Mutating an antibody Fv against a fern thioredoxin domain-containing protein

The target was a thioredoxin domain-containing protein from Pteridaceae: MGDQCFVNICESLAAWEQRIVEATSQSRLVVVDCMARWCGPCKYMRPHFDNLSRRYPHVLFLRVDIDQLRSLAIDMDIQGFPTFIFIKNGREIERLLGANKEELQQKVALHAQQMNHYSHALTSHHALS

The starting Fv, numbered sequentially along each chain, was: VH: QVQLQQPGAELVKPGASVKLSCKASGYTSTNDLSHWVKQRPGRGLEWIGRINLDSGGTAYNEKFKSKATLTVDKPSSTAYMALSSLTSADSAVYYCARGLLVTSLGSPYWGQGTTLTVSS VL: QAVVTQESALTTSPGETVTLTCRSSTGAITGNNSLNWVQEKPDHLFTGLIGGTSARLPGVPARFSGSLIGDKAALTITGGQTEDEAIYFCALRYLSYYVFGGGTKLTVL

In silico complex, binder last:
Amino acid sequence: MGDQCFVNICESLAAWEQRIVEATSQSRLVVVDCMARWCGPCKYMRPHFDNLSRRYPHVLFLRVDIDQLRSLAIDMDIQGFPTFIFIKNGREIERLLGANKEELQQKVALHAQQMNHYSHALTSHHALS
Amino acid sequence: QVQLQQPGAELVKPGASVKLSCKASGYTSTNDLSHWVKQRPGRGLEWIGRINLDSGGTAYNEKFKSKATLTVDKPSSTAYMALSSLTSADSAVYYCARGLLVTSLGSPYWGQGTTLTVSS
Amino acid sequence: QAVVTQESALTTSPGETVTLTCRSSTGAITGNNSLNWVQEKPDHLFTGLIGGTSARLPGVPARFSGSLIGDKAALTITGGQTEDEAIYFCALRYLSYYVFGGGTKLTVL
């Protein structure tokens, strides 16, 4: 509620795919909240996810309503809600199922810390394309 | 550089089954999709299906649901397509492709294709 | 099953801009059809160009762009090169499956 300006909502497969390509070109960690609007545990996790998006401004936080993007749910084999997916360089590196805010916070901190080891060479290549 | 390796040719008899492979090199297993495409002369391209390389989850073109079975060997980064009850209509070039969905390191690369000949 | 339609052939010249189109028999193409453009070079080499309607795949030259125009999807080559002479296929996603168009032969004179 109110503070979703730091979380990017993907309303189409095109938006999803564009965000992943952009994040890959920028070597940014992506954290995805795969949710459903009817899902109580998803609603519980939303403010915690939104707060994390404010704490980690260099991480791209996405939200996907899997009922609206069923093709993505099928492709990613989403088994339940909420599911949090960590993506780096276009590759899923971790997946969390369920409404465990402590685990989510710990994993965001872990993977965002690893992001601080930016690839020194790749940034130059992306600027040329 | 990612390379997708497919056998060049397979010759089989009608009624038999064949298992076509697509092995990635220079590439680690990810939540990537391996797509399979059939090409016959003058008939364009037909999407057969795809498999999620991490989960094994599949999706098929309805036309091929009873013909093709997709599997993956995750440790070797090898996707497989088994084709059953072969007929002359199954003679075609079969391509594997990756990078059509960007949940992974995504690659625009296609394999060179396997030419399947079903002949008595 | 859906039918995906493309121009059979187009001709352009080096430095010109050309737009290839892709149409769905089921209605207007949207971002949920996850349009893909694939290039087949004359030696039977297939390369993916565009995914997700407009997302340029890694290593694809910036002169290639994808978009939606009216009810159709489009691949635009801005400042075409002689090496862009190829057959271009669109593939449209319908929830869990894809359908290829018939392909457009682009000639660069």

Every structure and effect described here came from computational prediction, not measurement.

The first variant combined VH Arg50 to His (CDR-H2), VL Asn32 to Tyr (CDR-L1) and VL Ser96 to Trp (CDR-L3). Together, these appeared to strongly disfavor predicted binding. VH Arg50 had formed a salt bridge with target Asp75, VL Asn32 had hydrogen-bonded to the target Leu13 backbone, and VL Ser96 had lacked stable contacts. The variant could not be placed reliably, but mostly uncharged histidine plausibly made a poor partner for aspartate.

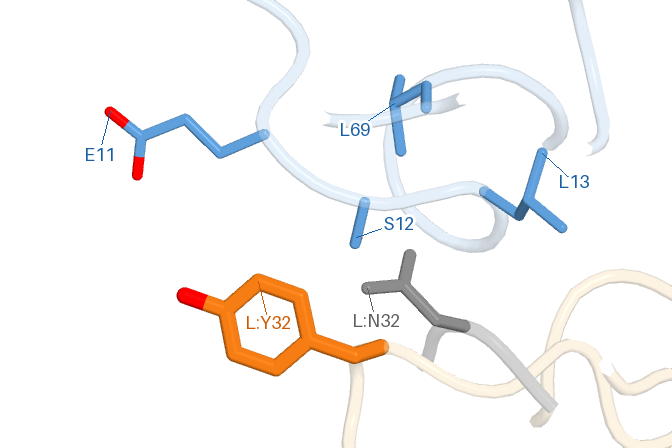
VL Asn32 to Tyr, overlaid on the earlier pose near target Ser12 and Leu13, with the old side chain gray, the new orange and target residues blue. Throughout, dashed lines are the polar contacts of just the one model drawn; a bond that most other predictions lack is treated as absent in the text.

Next came VH Leu33 to Trp (CDR-H1) with VL Thr53 to Ala and Arg56 to Lys (CDR-L2). Predicted binding resembled that of the incumbent, which was retained. Tryptophan lay against target Asp75 as leucine had, suggesting room for a ring, while the VL mutations gave up only glancing contacts.

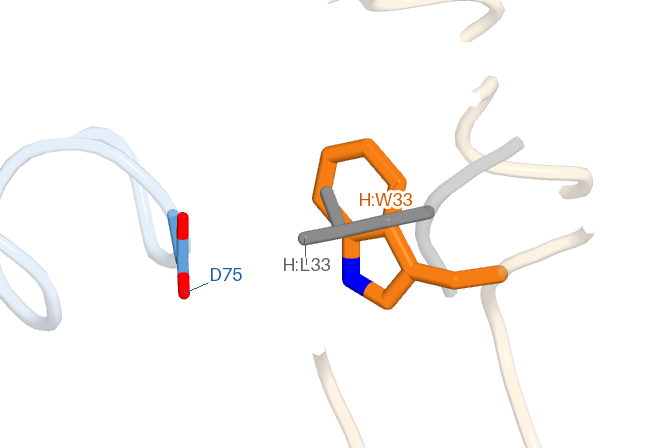
VH Leu33 to Trp beside target Asp75.

VH Arg50 to Tyr, Asn52 to Val (CDR-H2) and Leu100 to Gly (CDR-H3) were predicted to be highly detrimental. No dependable pose emerged. Tyrosine could not supply arginine's charge, nor valine asparagine's hydrogen bond to the target Asp75 backbone. VH Leu100 had no lasting contact to lose.

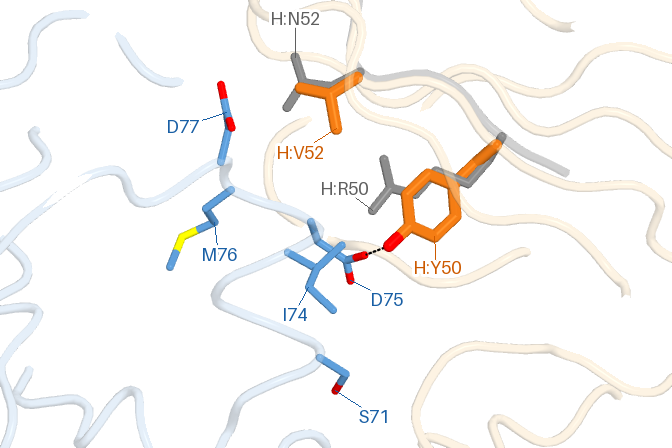
VH Arg50 to Tyr and Asn52 to Val near target Ile74, Asp75 and Asp77.

With VH Leu101 to Ile (CDR-H3) and VL Ser96 to Val, predicted binding was stronger, and this variant became the incumbent. Isoleucine kept leucine's contact with target Glu17 and also reached Ile20, while valine brushed target Ile74. Both may have helped by covering hydrophobic helix surface.

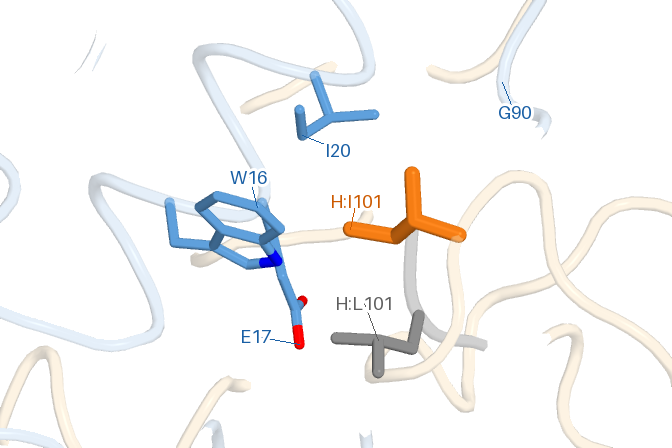
VH Leu101 to Ile near target Glu17 and Ile20, with the old binder overlaid on the new pose.

Given VH Leu33 to Asp, VH Arg50 to Lys and VL Gly31 to Leu (CDR-L1), the model expected greatly diminished binding. The pose was uncertain, leaving several suspects. Aspartate put negative charge where leucine had touched target Asp75, lysine lacked arginine's forked hydrogen-bonding group, and leucine added bulk where glycine's backbone had bonded to target Ala14.

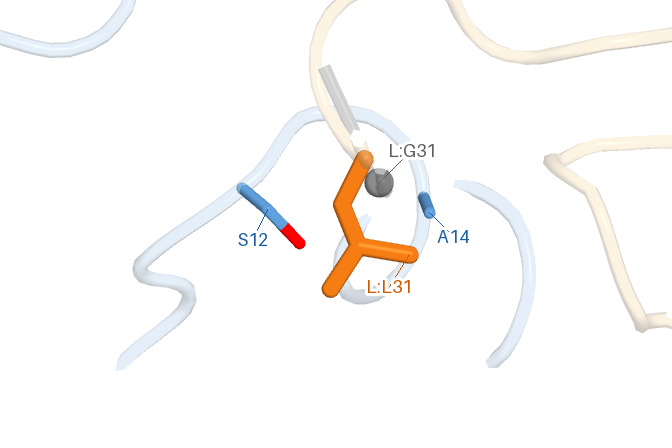
VL Gly31 to Leu beside target Ser12 and Ala14.

As a set, VH Leu33 to Phe, VH Thr103 to Leu (CDR-H3) and VL Leu95 to Asp (CDR-L3) appeared to favor predicted binding, and were carried forward. The pose shifted, with phenylalanine still against target Asp75. VH Leu103 traded threonine's contacts with target Trp16, Leu72 and Asp75 for Glu17 and Val21. VL Asp95 replaced a faint touch on target Ser71 with a salt bridge to Arg70, and unmutated VH Asp32 gained one to target Arg91. Better charge pairing was a plausible explanation, though no mutation was tested alone.

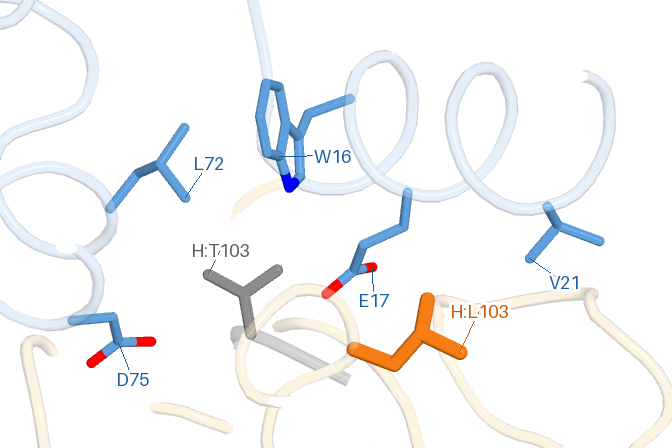
VH Thr103 to Leu among target Trp16, Glu17, Val21, Leu72 and Asp75.

The following variant carried VH Ile101 to Phe, VL Asp95 to Asn and VL Val96 to Ala. Its predicted binding trailed the incumbent's badly. Isoleucine by now only skimmed the target, whereas phenylalanine engaged target Met76, Ile87, Gly90 and Glu92. However, neutral asparagine lost the bridge to target Arg70 and small alanine no longer reached Ile74, losses that may have outweighed the ring's gains.

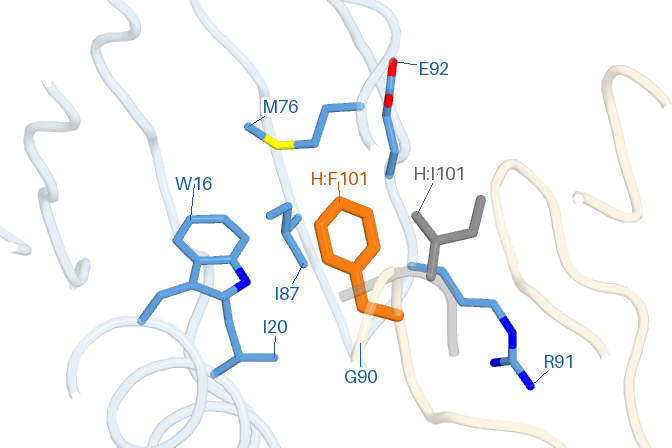
VH Ile101 to Phe near target Met76, Ile87, Gly90 and Glu92.

VH Leu100 to Trp, VL Thr53 to Val and VL Asp95 to Glu were likely detrimental, according to the prediction. Leucine had come to rest on target Gly90 and Arg91; tryptophan exchanged Arg91 for Thr24, while valine settled against target Ala14. Glutamate kept the charge yet lost the bridge to target Arg70, suggesting that side-chain length mattered too.

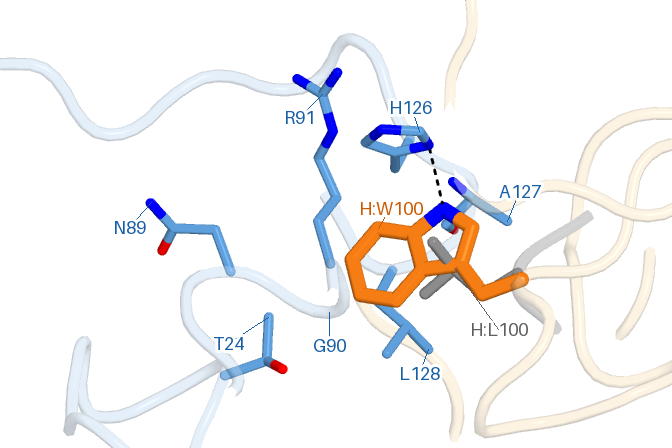
VH Leu100 to Trp near target Thr24, Gly90 and Arg91.

For VH Phe33 to Leu, VH Leu100 to Pro and VL Ser34 to Gly (CDR-L1), modelled binding was weaker than the incumbent's. Leucine still met target Asp75, but proline lost Gly90, and glycine swapped a hydrogen bond to target Glu17 for a graze of Leu13. Unmutated VH Val102 also left target Met76, perhaps because proline reshaped the loop.

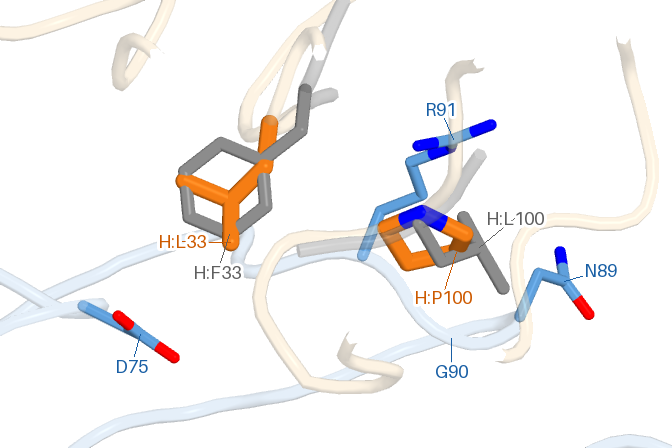
VH Leu100 to Pro and Phe33 to Leu near target Asp75, Gly90 and Arg91.

Given VH Arg50 to Tyr, Leu100 to Lys and Leu103 to Phe, the model expected sharply reduced binding. Phenylalanine preserved leucine's contacts, so electrostatics seemed the likelier cause. Tyrosine offered target Asp75 only a hydrogen bond, lysine brought a like charge close to target Arg91, and the bridge from VH Asp32 to that arginine disappeared.

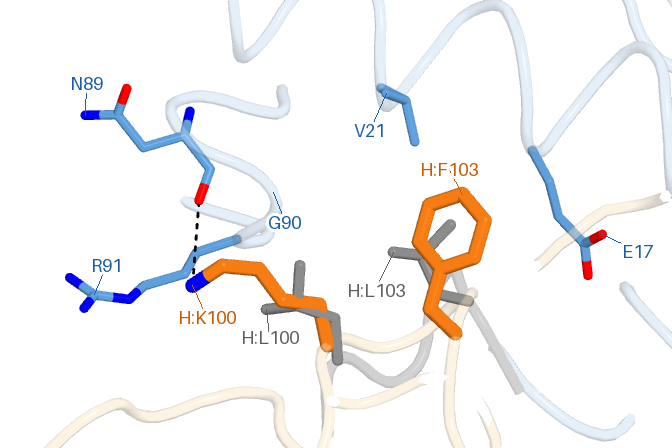
VH Leu100 to Lys and Leu103 to Phe near target Glu17, Val21, Gly90 and Arg91.

Taken together, VH Leu100 to Phe, VL Gly52 to Arg (CDR-L2) and VL Arg93 to Leu (CDR-L3) weighed heavily against predicted binding. Phenylalanine kept leucine's partners, but VL Leu93 merely touched target Ser71, surrendering a salt bridge to Asp75. The new arginine, where glycine had skimmed target Glu17, bridged to Asp75 instead. Yet the pose moved and VH Asp32 lost its own bridge, so relocating the charge apparently did not compensate.

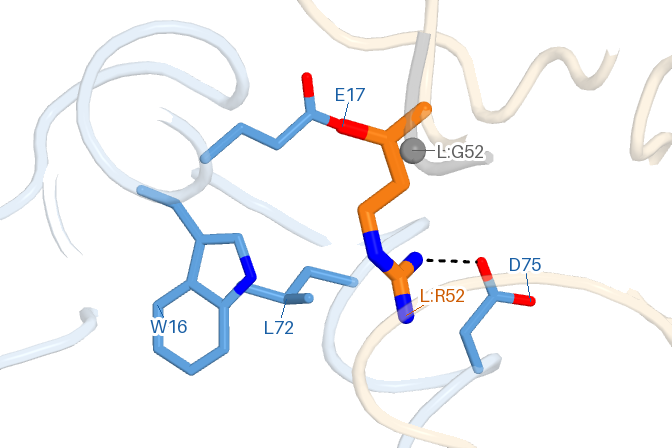
VL Gly52 to Arg near target Glu17, Leu72 and Asp75, with the old binder overlaid on the new pose.

With VH Val102 to Ile (CDR-H3) and VL Arg93 to Glu, predicted binding fell far behind the incumbent's, and no credible pose was found. Valine had nestled among target Trp16, Ile20, Met76 and Gly90, where a larger residue might crowd. Glutamate reversed a charge paired with target Asp75, probably turning attraction into repulsion.

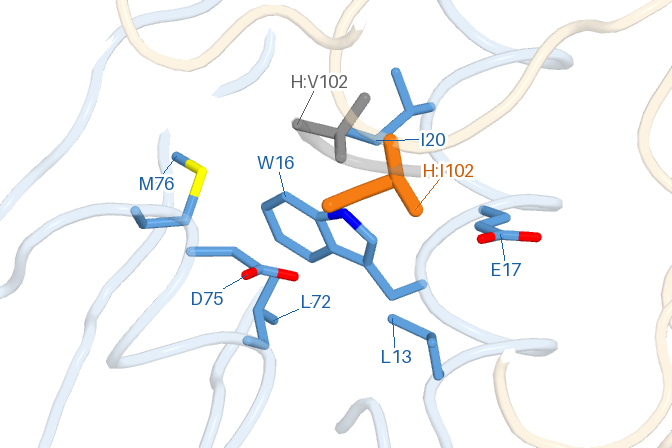
VH Val102 to Ile among target Trp16, Ile20 and Met76.

VH Arg50 to Tyr, VH Ile101 to Leu and VL Asp95 to Ser were predicted to be very damaging. Leucine lost isoleucine's slight contacts, tyrosine again only hydrogen-bonded to target Asp75, and serine let go of target Arg70. The VH Asp32 bridge vanished too, again implicating lost charge pairs.

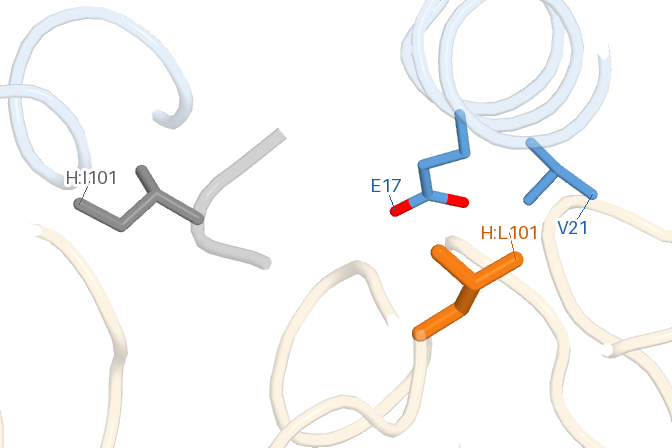
VH Ile101 to Leu near target Glu17 and Val21, with the old binder overlaid on the new pose.

For VH Tyr27 to Phe (CDR-H1), VH Leu103 to Gly and VL Gly31 to Tyr, computed binding was weaker. Phenylalanine touched target Arg91 but lost tyrosine's hydrogen bond to it, and glycine abandoned target Glu17 and Val21. In the shifted pose, VL Tyr31 lay against target Ala14 and its backbone bonded to Ser12 instead, apparently too little compensation.

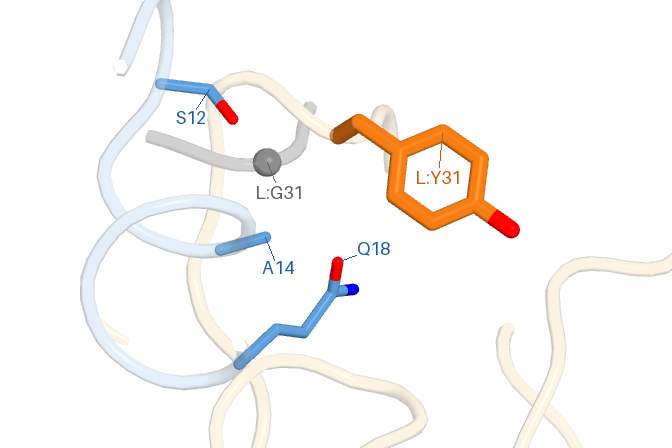
VL Gly31 to Tyr beside target Ser12, Ala14 and Gln18.

Given VH Pro108 to Ala (CDR-H3), VL Ser34 to Leu and VL Tyr97 to Val (CDR-L3), the model expected improved binding, and all were kept. Leucine gave up serine's hydrogen bond to target Glu17 to lie against Leu13, a natural hydrophobic match, while VH Ser104 picked up Glu17. The other mutated positions made no stable target contact before or after, so any contribution was presumably indirect.

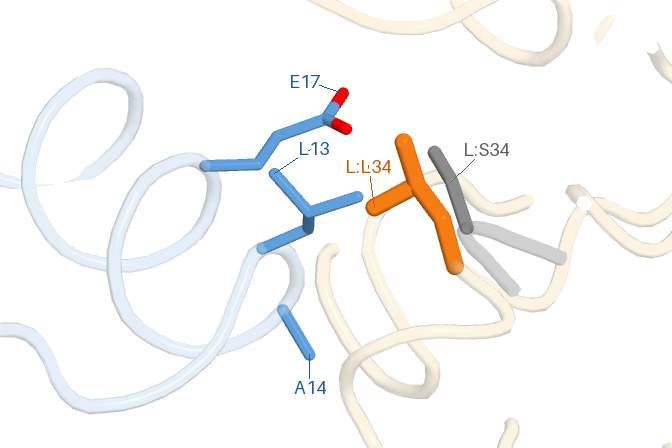
VL Ser34 to Leu beside target Leu13, Ala14 and Glu17.

That variant was the best overall, with a confidently modelled interface and far better predicted binding than the start. It carried VH Phe33, Ile101, Leu103 and Ala108, and VL Leu34, Asp95, Val96 and Val97.

Its sequence was: VH: QVQLQQPGAELVKPGASVKLSCKASGYTSTNDFSHWVKQRPGRGLEWIGRINLDSGGTAYNEKFKSKATLTVDKPSSTAYMALSSLTSADSAVYYCARGLIVLSLGSAYWGQGTTLTVSS VL: QAVVTQESALTTSPGETVTLTCRSSTGAITGNNLLNWVQEKPDHLFTGLIGGTSARLPGVPARFSGSLIGDKAALTITGGQTEDEAIYFCALRYDVVYVFGGGTKLTVL

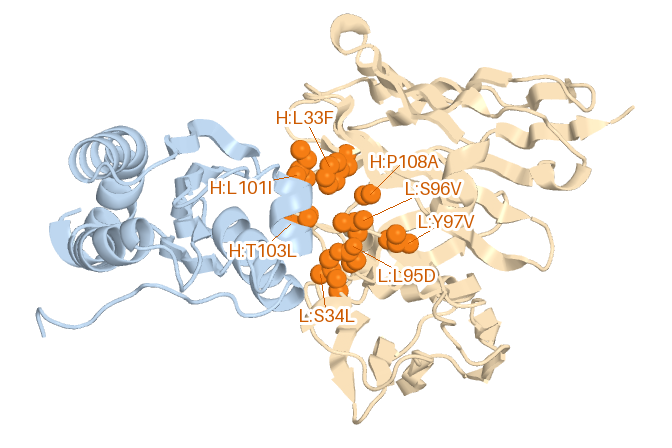
The final complex, with the target pale blue, the binder pale orange and side chains differing from the start as orange spheres.

The predictions favored arginines at VH 50 and VL 93 facing target Asp75, and aspartate at VH 32 facing target Arg91. They also favored aspartate at VL 95, although its bridge to target Arg70 was not evident in the final model. Aliphatic side chains suited the rest: VH Leu100 on target Gly90 and Arg91, VH Val102 among Trp16, Ile20 and Met76, VH Leu103 on Glu17 and Ile20, VL Leu34 on Leu13, and VL Val96 on Ile74. VH Phe33 covered target Asp75, and VL Gly31, Asn32 and Gly52 hydrogen-bonded to the target's Leu13–Glu17 stretch.

The predictions argued against replacing either arginine, placing positive charge near target Arg91, or enlarging those glycines. Because mutations always came in groups, each preference remained an inference.